Mutating a minibinder against the MPN domain of aq_1610

The target is the MPN domain of the UPF0758 protein aq_1610 from Aquifex aeolicus. Its site is mostly helical and mixes hydrophobic side chains with charged ones.

Target sequence: SIRNPQEAFEFLKDKFDERRESLIALYLDLSNRLLDWEVVAIGNVNTVFSKPKDILFKAVKLSANGIIIAHNHPQGEPSPSNEDLNFTERLKKACELLGFELLDHLILSEGRYFSFREEGVL

Starting binder, 90 residues: DILEELKELLEEVDDDDDEDFKEIFKKLAKVLRKLRKERKNGGIDDDEYEEAKAVFQKILYKLRKKFKRYDDEDVDMVLEALLDAVFEPV

Here is the predicted structure of the unmutated complex.
Amino acid sequence: SIRNPQEAFEFLKDKFDERRESLIALYLDLSNRLLDWEVVAIGNVNTVFSKPKDILFKAVKLSANGIIIAHNHPQGEPSPSNEDLNFTERLKKACELLGFELLDHLILSEGRYFSFREEGVL
Amino acid sequence: DILEELKELLEEVDDDDDEDFKEIFKKLAKVLRKLRKERKNGGIDDDEYEEAKAVFQKILYKLRKKFKRYDDEDVDMVLEALLDAVFEPV
């Protein structure tokens, strides 16, 4: 199961190509067991930030309770941009409307991560 | 009884005046999960399943009409996701 940001990081750390940006979604049940995961975008994460419908659709289809999203910064710090902050708030609101919980948003860079939940910005 | 739950939700949407629709969306998502589970397990026949989908669609249509005046992109996105999921084969 994936119960905290460190466990999410351990699952995610070998799923990203460090040379390019991508976005991954994790879909969890009520017991925090992984139902499925998917690469939602490669190369142009901002396209999904403007239209996260596919994440919501998949969560409904899987009967997920919780969603974790993650993307990488191939260079630089794992600090969130304004776009990351805005997207996270939008997705959180949409999840709440559907009865899902956005559990976290992780940003991975060079073996490190930033967790929105750990940093109190979720 | 999924169909009865949906008919109650339809009445709730028709009565309107509830400005917090968060509970309605939450109930719809839960009912859709139940409906898909029962269909997968054979617990609902074809006629009952089609009727349930029709009531669900009617609820989504009425909600879209109510939220059109608010022009809320996040609500519209949620409605689209629910609509797509209703038509997704089980």

All structures and outcomes here are computed, and none has been confirmed by experiment. Mutations are always in the binder, and each design is built from and compared with the working design, the best so far.

Relative to the starting binder, would K22E/F25Y raise or lower binding? Prediction: Lower it, most likely. These mutations reverse a charge and add a hydroxyl in helix 2. Neither this design nor the start can be placed reliably on the target, so contacts offer no explanation.

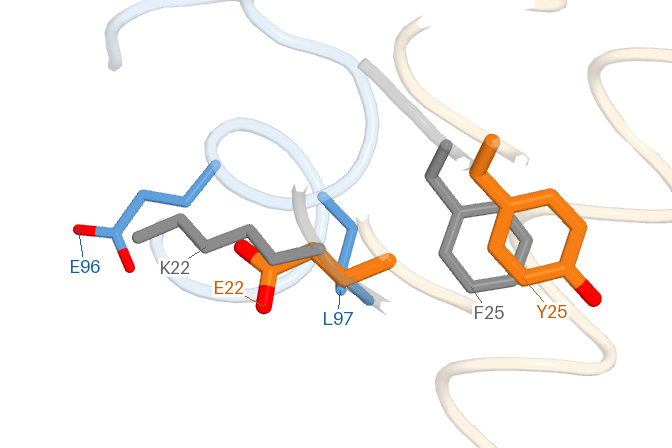
K22E/F25Y near target E96 and L97, with old side chains gray, new ones orange and target residues blue. The close-ups each come from a single predicted structure, whose polar contacts are dashed; the text follows the consensus of the predictions, so the two can differ.

Is R33E/V78I likely to gain or lose affinity? Prediction: Likely to lose affinity. A positive charge in helix 2 turns negative, and a branched side chain in helix 4 grows. How the binder docks remains uncertain.

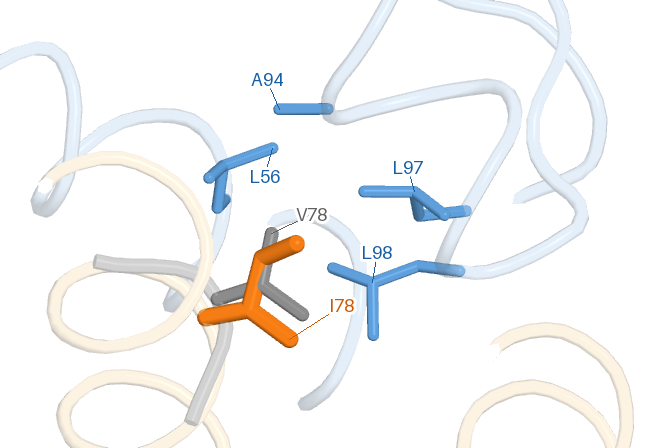
V78I with target L56, A94, L97 and L98.

Does R33D/E88K leave binding better or worse? Prediction: Worse. Opposite charge reversals in helix 2 and the terminal loop preserve net charge, but yield no dependable model of the complex.

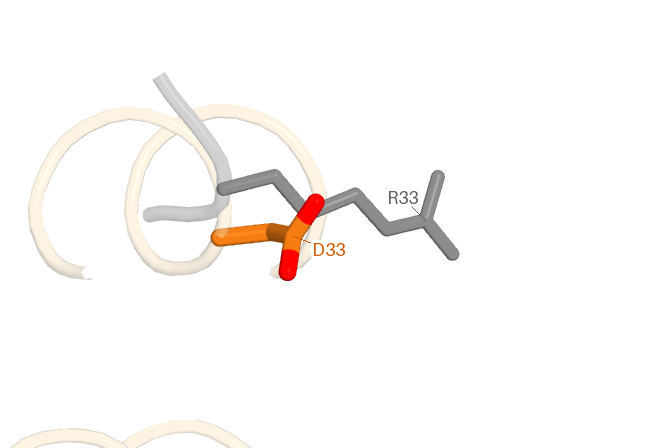
R33D, with the old binder overlaid on the new pose and no target residue near enough to draw.

Were the binder to carry D74N/E88L, how would it fare? Prediction: Likely on par with the working design. Removing an acid from helix 4 and another from the loop after it leaves the placement unresolved.

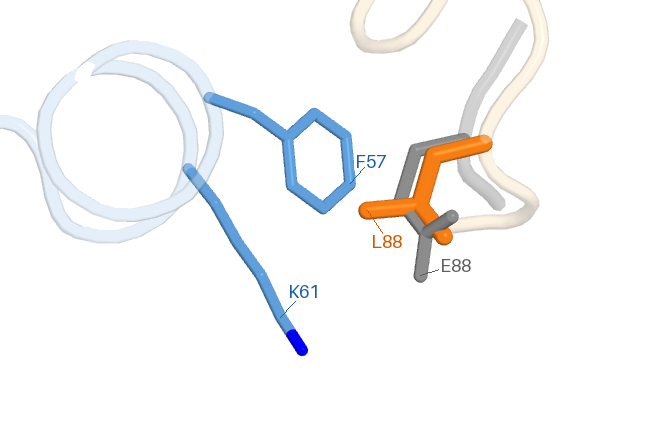
E88L with target F57 and K61.

Would A29S/R36A be expected to raise or lower binding? Prediction: Lower it, most likely. Helix 2 gains a small polar group and loses a long basic side chain. The docking is too uncertain to show why that hurts.

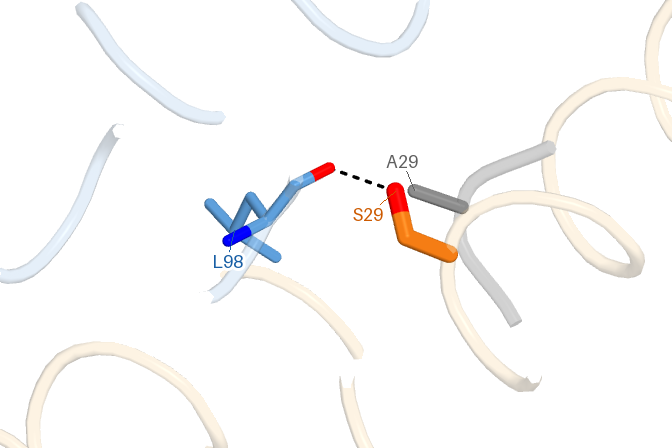
A29S beside target L98.

Does D45S/M77I/E88A stand to gain or lose affinity? Prediction: Likely neither; affinity probably holds. Two loop acids disappear and a flexible methionine in helix 4 becomes branched, still without a reliable interface.

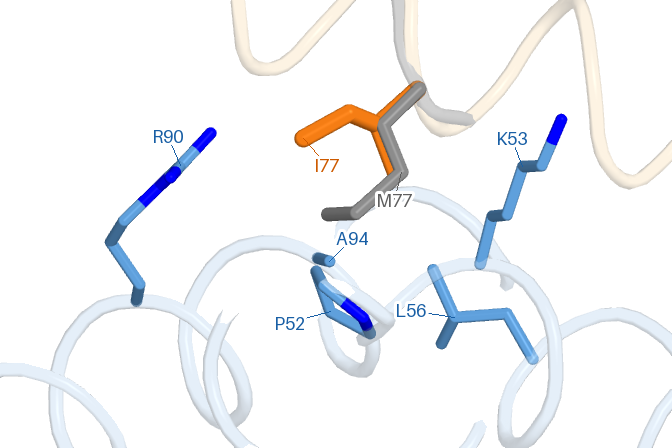
M77I with target P52, K53, L56, R90 and A94.

Is binding better or worse with L82S/E88D? Prediction: Worse. Helix 4 trades a hydrophobic side chain for a small polar one, and the loop acid shortens. There are no trustworthy contacts to compare.

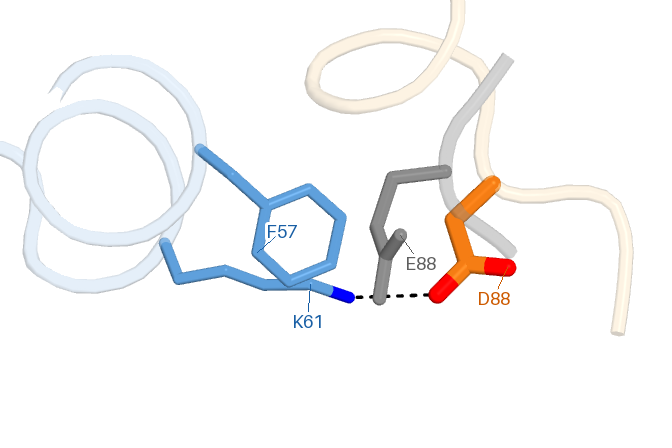
E88D near target F57 and K61, with the old binder overlaid on the new pose.

How would a binder carrying D72R/E88D fare? Prediction: Likely worse than the working design. Both mutations sit in loops, and docking stays unsettled. E88D again accompanies a loss, but each time with a partner that could be responsible.

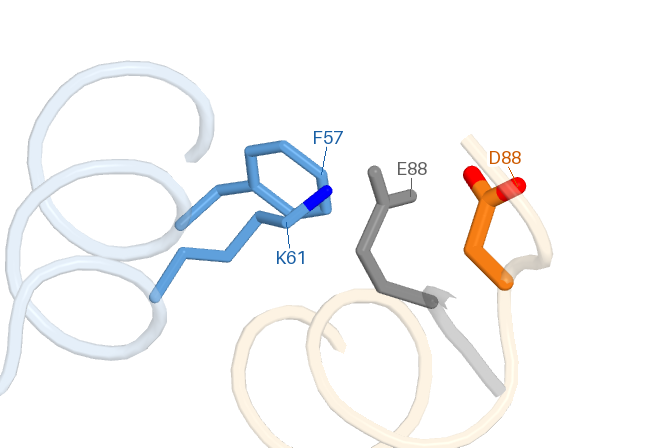
E88D with target F57 and K61.

Would K58T/D84A raise or lower binding? Prediction: Raise it, most likely. The binder now takes a defined position, with A84 in helix 4 against target F57, while T58 in helix 3 makes no consistent contact. A methyl group plausibly suits the aromatic ring better than a carboxylate, though neither mutation is tested alone. This becomes the working design.

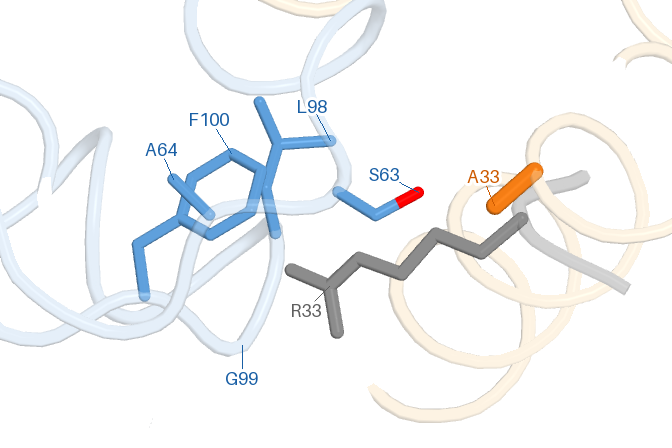
R33A with target S63, A64, L98, G99 and F100.

The comparison that precedes that change, still made against the starting binder, concerns F25Y/R33A: is it likely to gain or lose affinity? Prediction: Likely neither. Helix 2 gains a hydroxyl and loses a positive charge, with no dependable docking. Only K58T/D84A is carried forward.

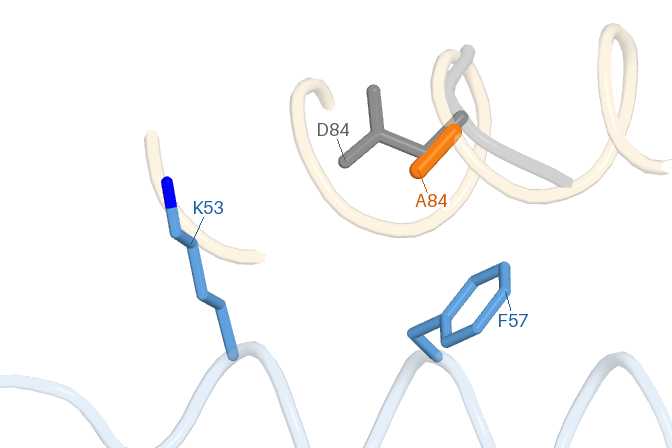
D84A with target K53 and F57.

Does E73Q/V78P leave binding better or worse? Prediction: Neither; binding looks about equal. In helix 4, binder positions 73 and 74 both lose salt bridges to target R90. P78 keeps valine's contacts with target A94 and L98 but loses L97. Proline also tends to disrupt helices, so the tolerance is unexplained. The working design stays.

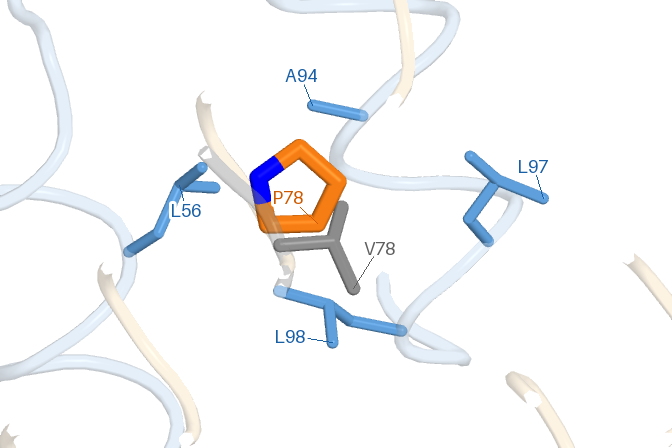
V78P with target L56, A94, L97 and L98.

Were the binder to carry K22L/A85M, how would it fare? Prediction: Likely worse than the working design. Before, K22 in helix 2 rests on target L97, and A85 in helix 4 on target F57 and V60. Afterward, the binder cannot be placed reliably. Methionine may crowd a space suited to alanine, though K22L could also contribute.

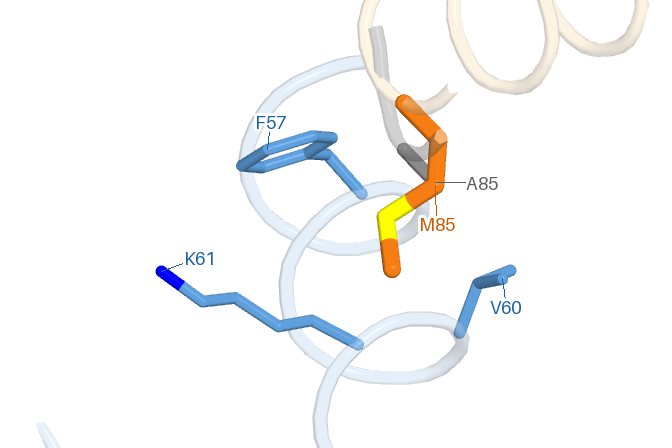
A85M with target F57, V60 and K61.

Would E38M/D74I be expected to raise or lower binding? Prediction: Raise it, most likely. Binder position 74 trades its salt bridge with target R90 for packing against R90, K93 and A94. Arginine and lysine have long hydrocarbon stems, which isoleucine can cover. That is the likelier source of the gain, since position 38 in helix 2 has no lasting contact before or after. Both mutations are kept.

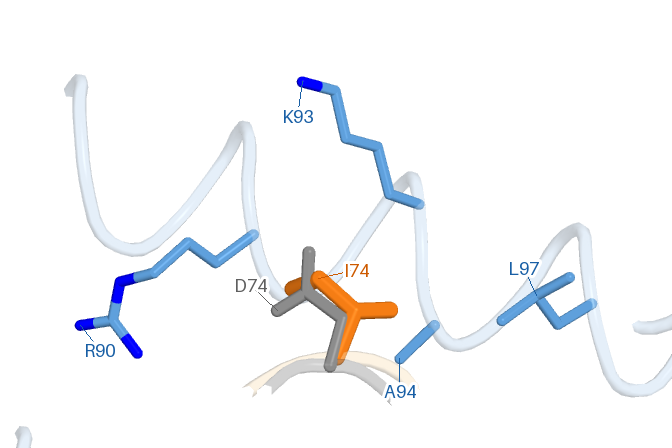
D74I with target R90, K93, A94 and L97.

Is L82I/A85E likely to gain or lose affinity? Prediction: Likely to lose a great deal. The binder docks differently. In helix 4, I82 meets target A94 and L97 as well as leucine's partner L98, but E85 leaves target F57 and V60 and only grazes L97. The cost of burying a charge on that hydrophobic patch may drive the shift.

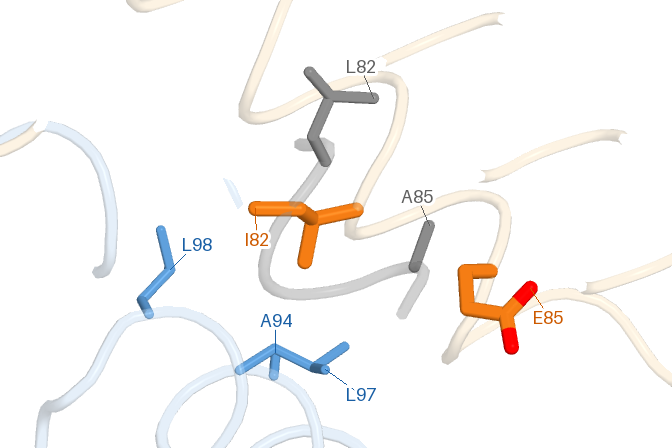
L82I/A85E near target A94, L97 and L98, with the old binder overlaid on the new pose.

Is binding better or worse with V78I/A84E? Prediction: Worse. Binder I78 keeps valine's partners. E84 still touches target F57 but brings its charge near target D54, suggesting repulsion, consistent with the earlier gain when D84 is replaced. Packing of binder F25 on target L97, and of binder I74 on target R90, is also lost.

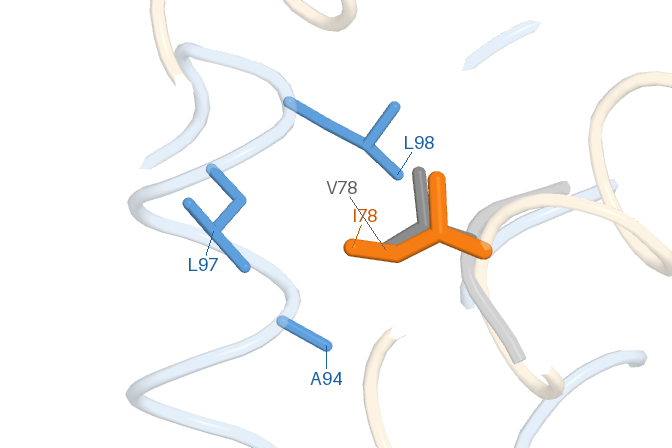
V78I with target A94, L97 and L98.

How would a binder carrying K22R/A81V fare? Prediction: Likely better than the working design. In helix 4, A81 reaches only target L56, whereas valine also reaches K53 and F57. Binder R22 keeps lysine's contact with target L97, although binder F25 eases off that residue. Fuller packing at position 81 is the probable benefit, and both mutations carry forward.

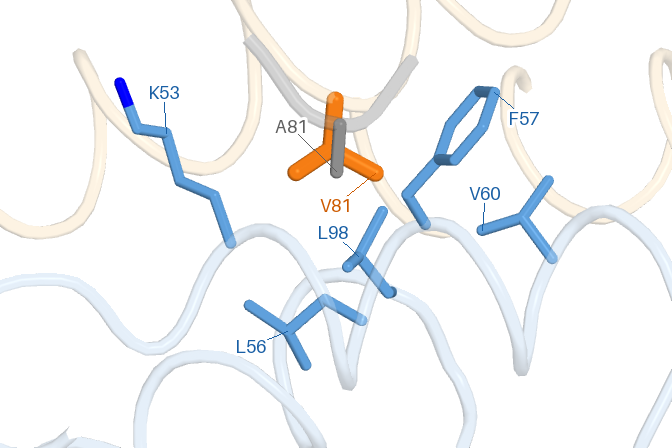
A81V with target K53, L56, F57, V60 and L98.

Would A84L/E88R raise or lower binding? Prediction: Lower it, most likely. Leucine, like alanine, touches just target F57. Binder R88 also stays on F57 but loses glutamate's packing and salt bridge with target K61. Placing a positive charge near that lysine may be the problem, though leucine's bulk cannot be ruled out.

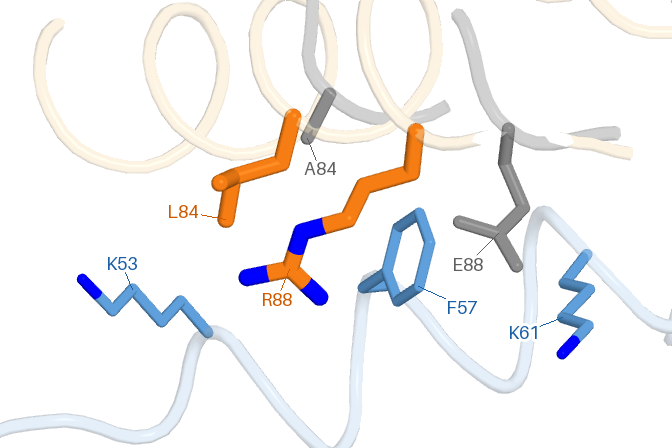
A84L/E88R with target K53, F57 and K61.

Does F25L/R33H/E80D stand to gain or lose affinity? Prediction: Likely to gain affinity. Binder R33 touches target S63 and hydrogen bonds to the A64 backbone; histidine instead bonds to the target's L98 backbone and lies against F100. Binder position 25 still only brushes target L97, and D80 in helix 4 keeps the packing and salt bridge with target K53. Binder K26, R36 and V81 gain contacts with target L97, V60 and L98 respectively, while binder E88 loses its salt bridge. Helix 2 may be seating more closely, but no single mutation can be credited. All three are kept.

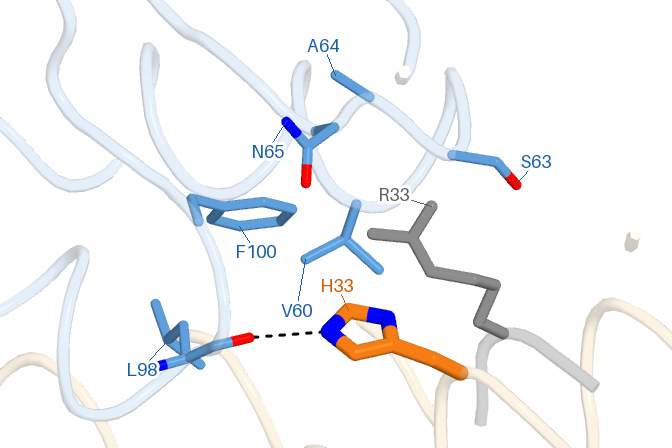
R33H with target V60, S63, A64, L98 and F100.

Does L25M/I74V leave binding better or worse? Prediction: Neither; binding looks about equal. Methionine, like leucine, merely skims target L97, and valine retains isoleucine's contacts with target R90, K93 and A94. The smaller branched side chain appears sufficient, but the working design is unchanged.

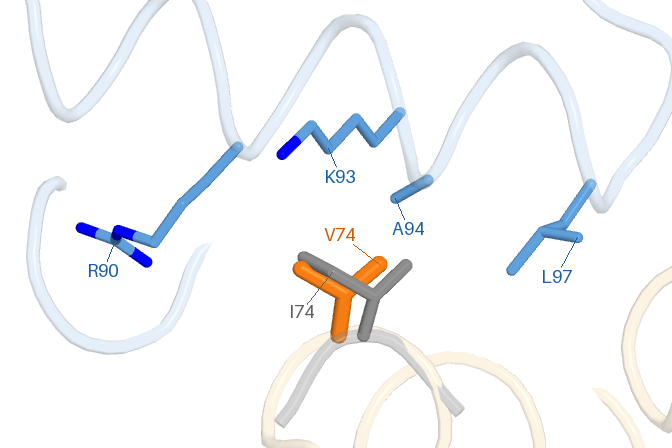
I74V with target R90, K93, A94 and L97.

The best design overall carries K22R/F25L/R33H/E38M/K58T/D74I/E80D/A81V/D84A. It has a confidently modelled interface and is predicted to bind far better than the start.

Final sequence: DILEELKELLEEVDDDDDEDFREILKKLAKVLHKLRKMRKNGGIDDDEYEEAKAVFQTILYKLRKKFKRYDDEIVDMVLDVLLAAVFEPV

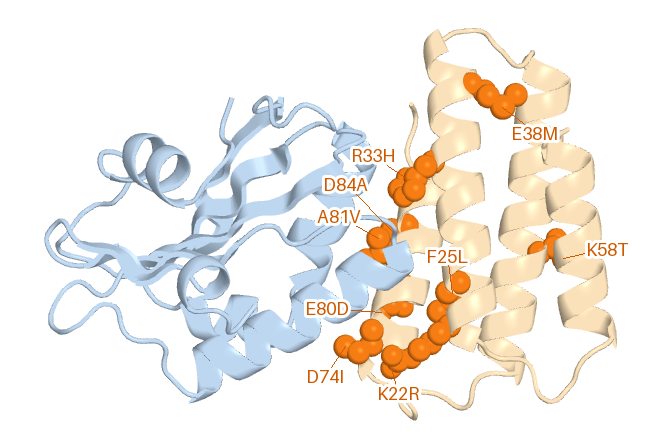
The final complex, with the target pale blue, the binder pale orange and side chains that differ from the start as orange spheres.

The predictions favor a hydrophobic face on binder helix 4. There M77, V78, V81 and L82 together cover target P52, L56, A94, L97 and L98, while isoleucine or valine at 74 lies along target R90 and K93. Alanines at binder 84 and 85 appear to suit the patch around target F57 and V60. Binder helix 2 adds R22 and K26 on target L97, A29 on target L98, R36 on target V60, and H33 bonded to the target's L98 backbone.

Acids seem best placed beside the target's basic residues: binder E73 at R90, D80 at K53 and E88 at K61. The predictions disfavor designs with an acid at binder 84 or 85, larger side chains there, or a positive charge at 88. Because the mutations come in groups, each of these preferences remains an inference.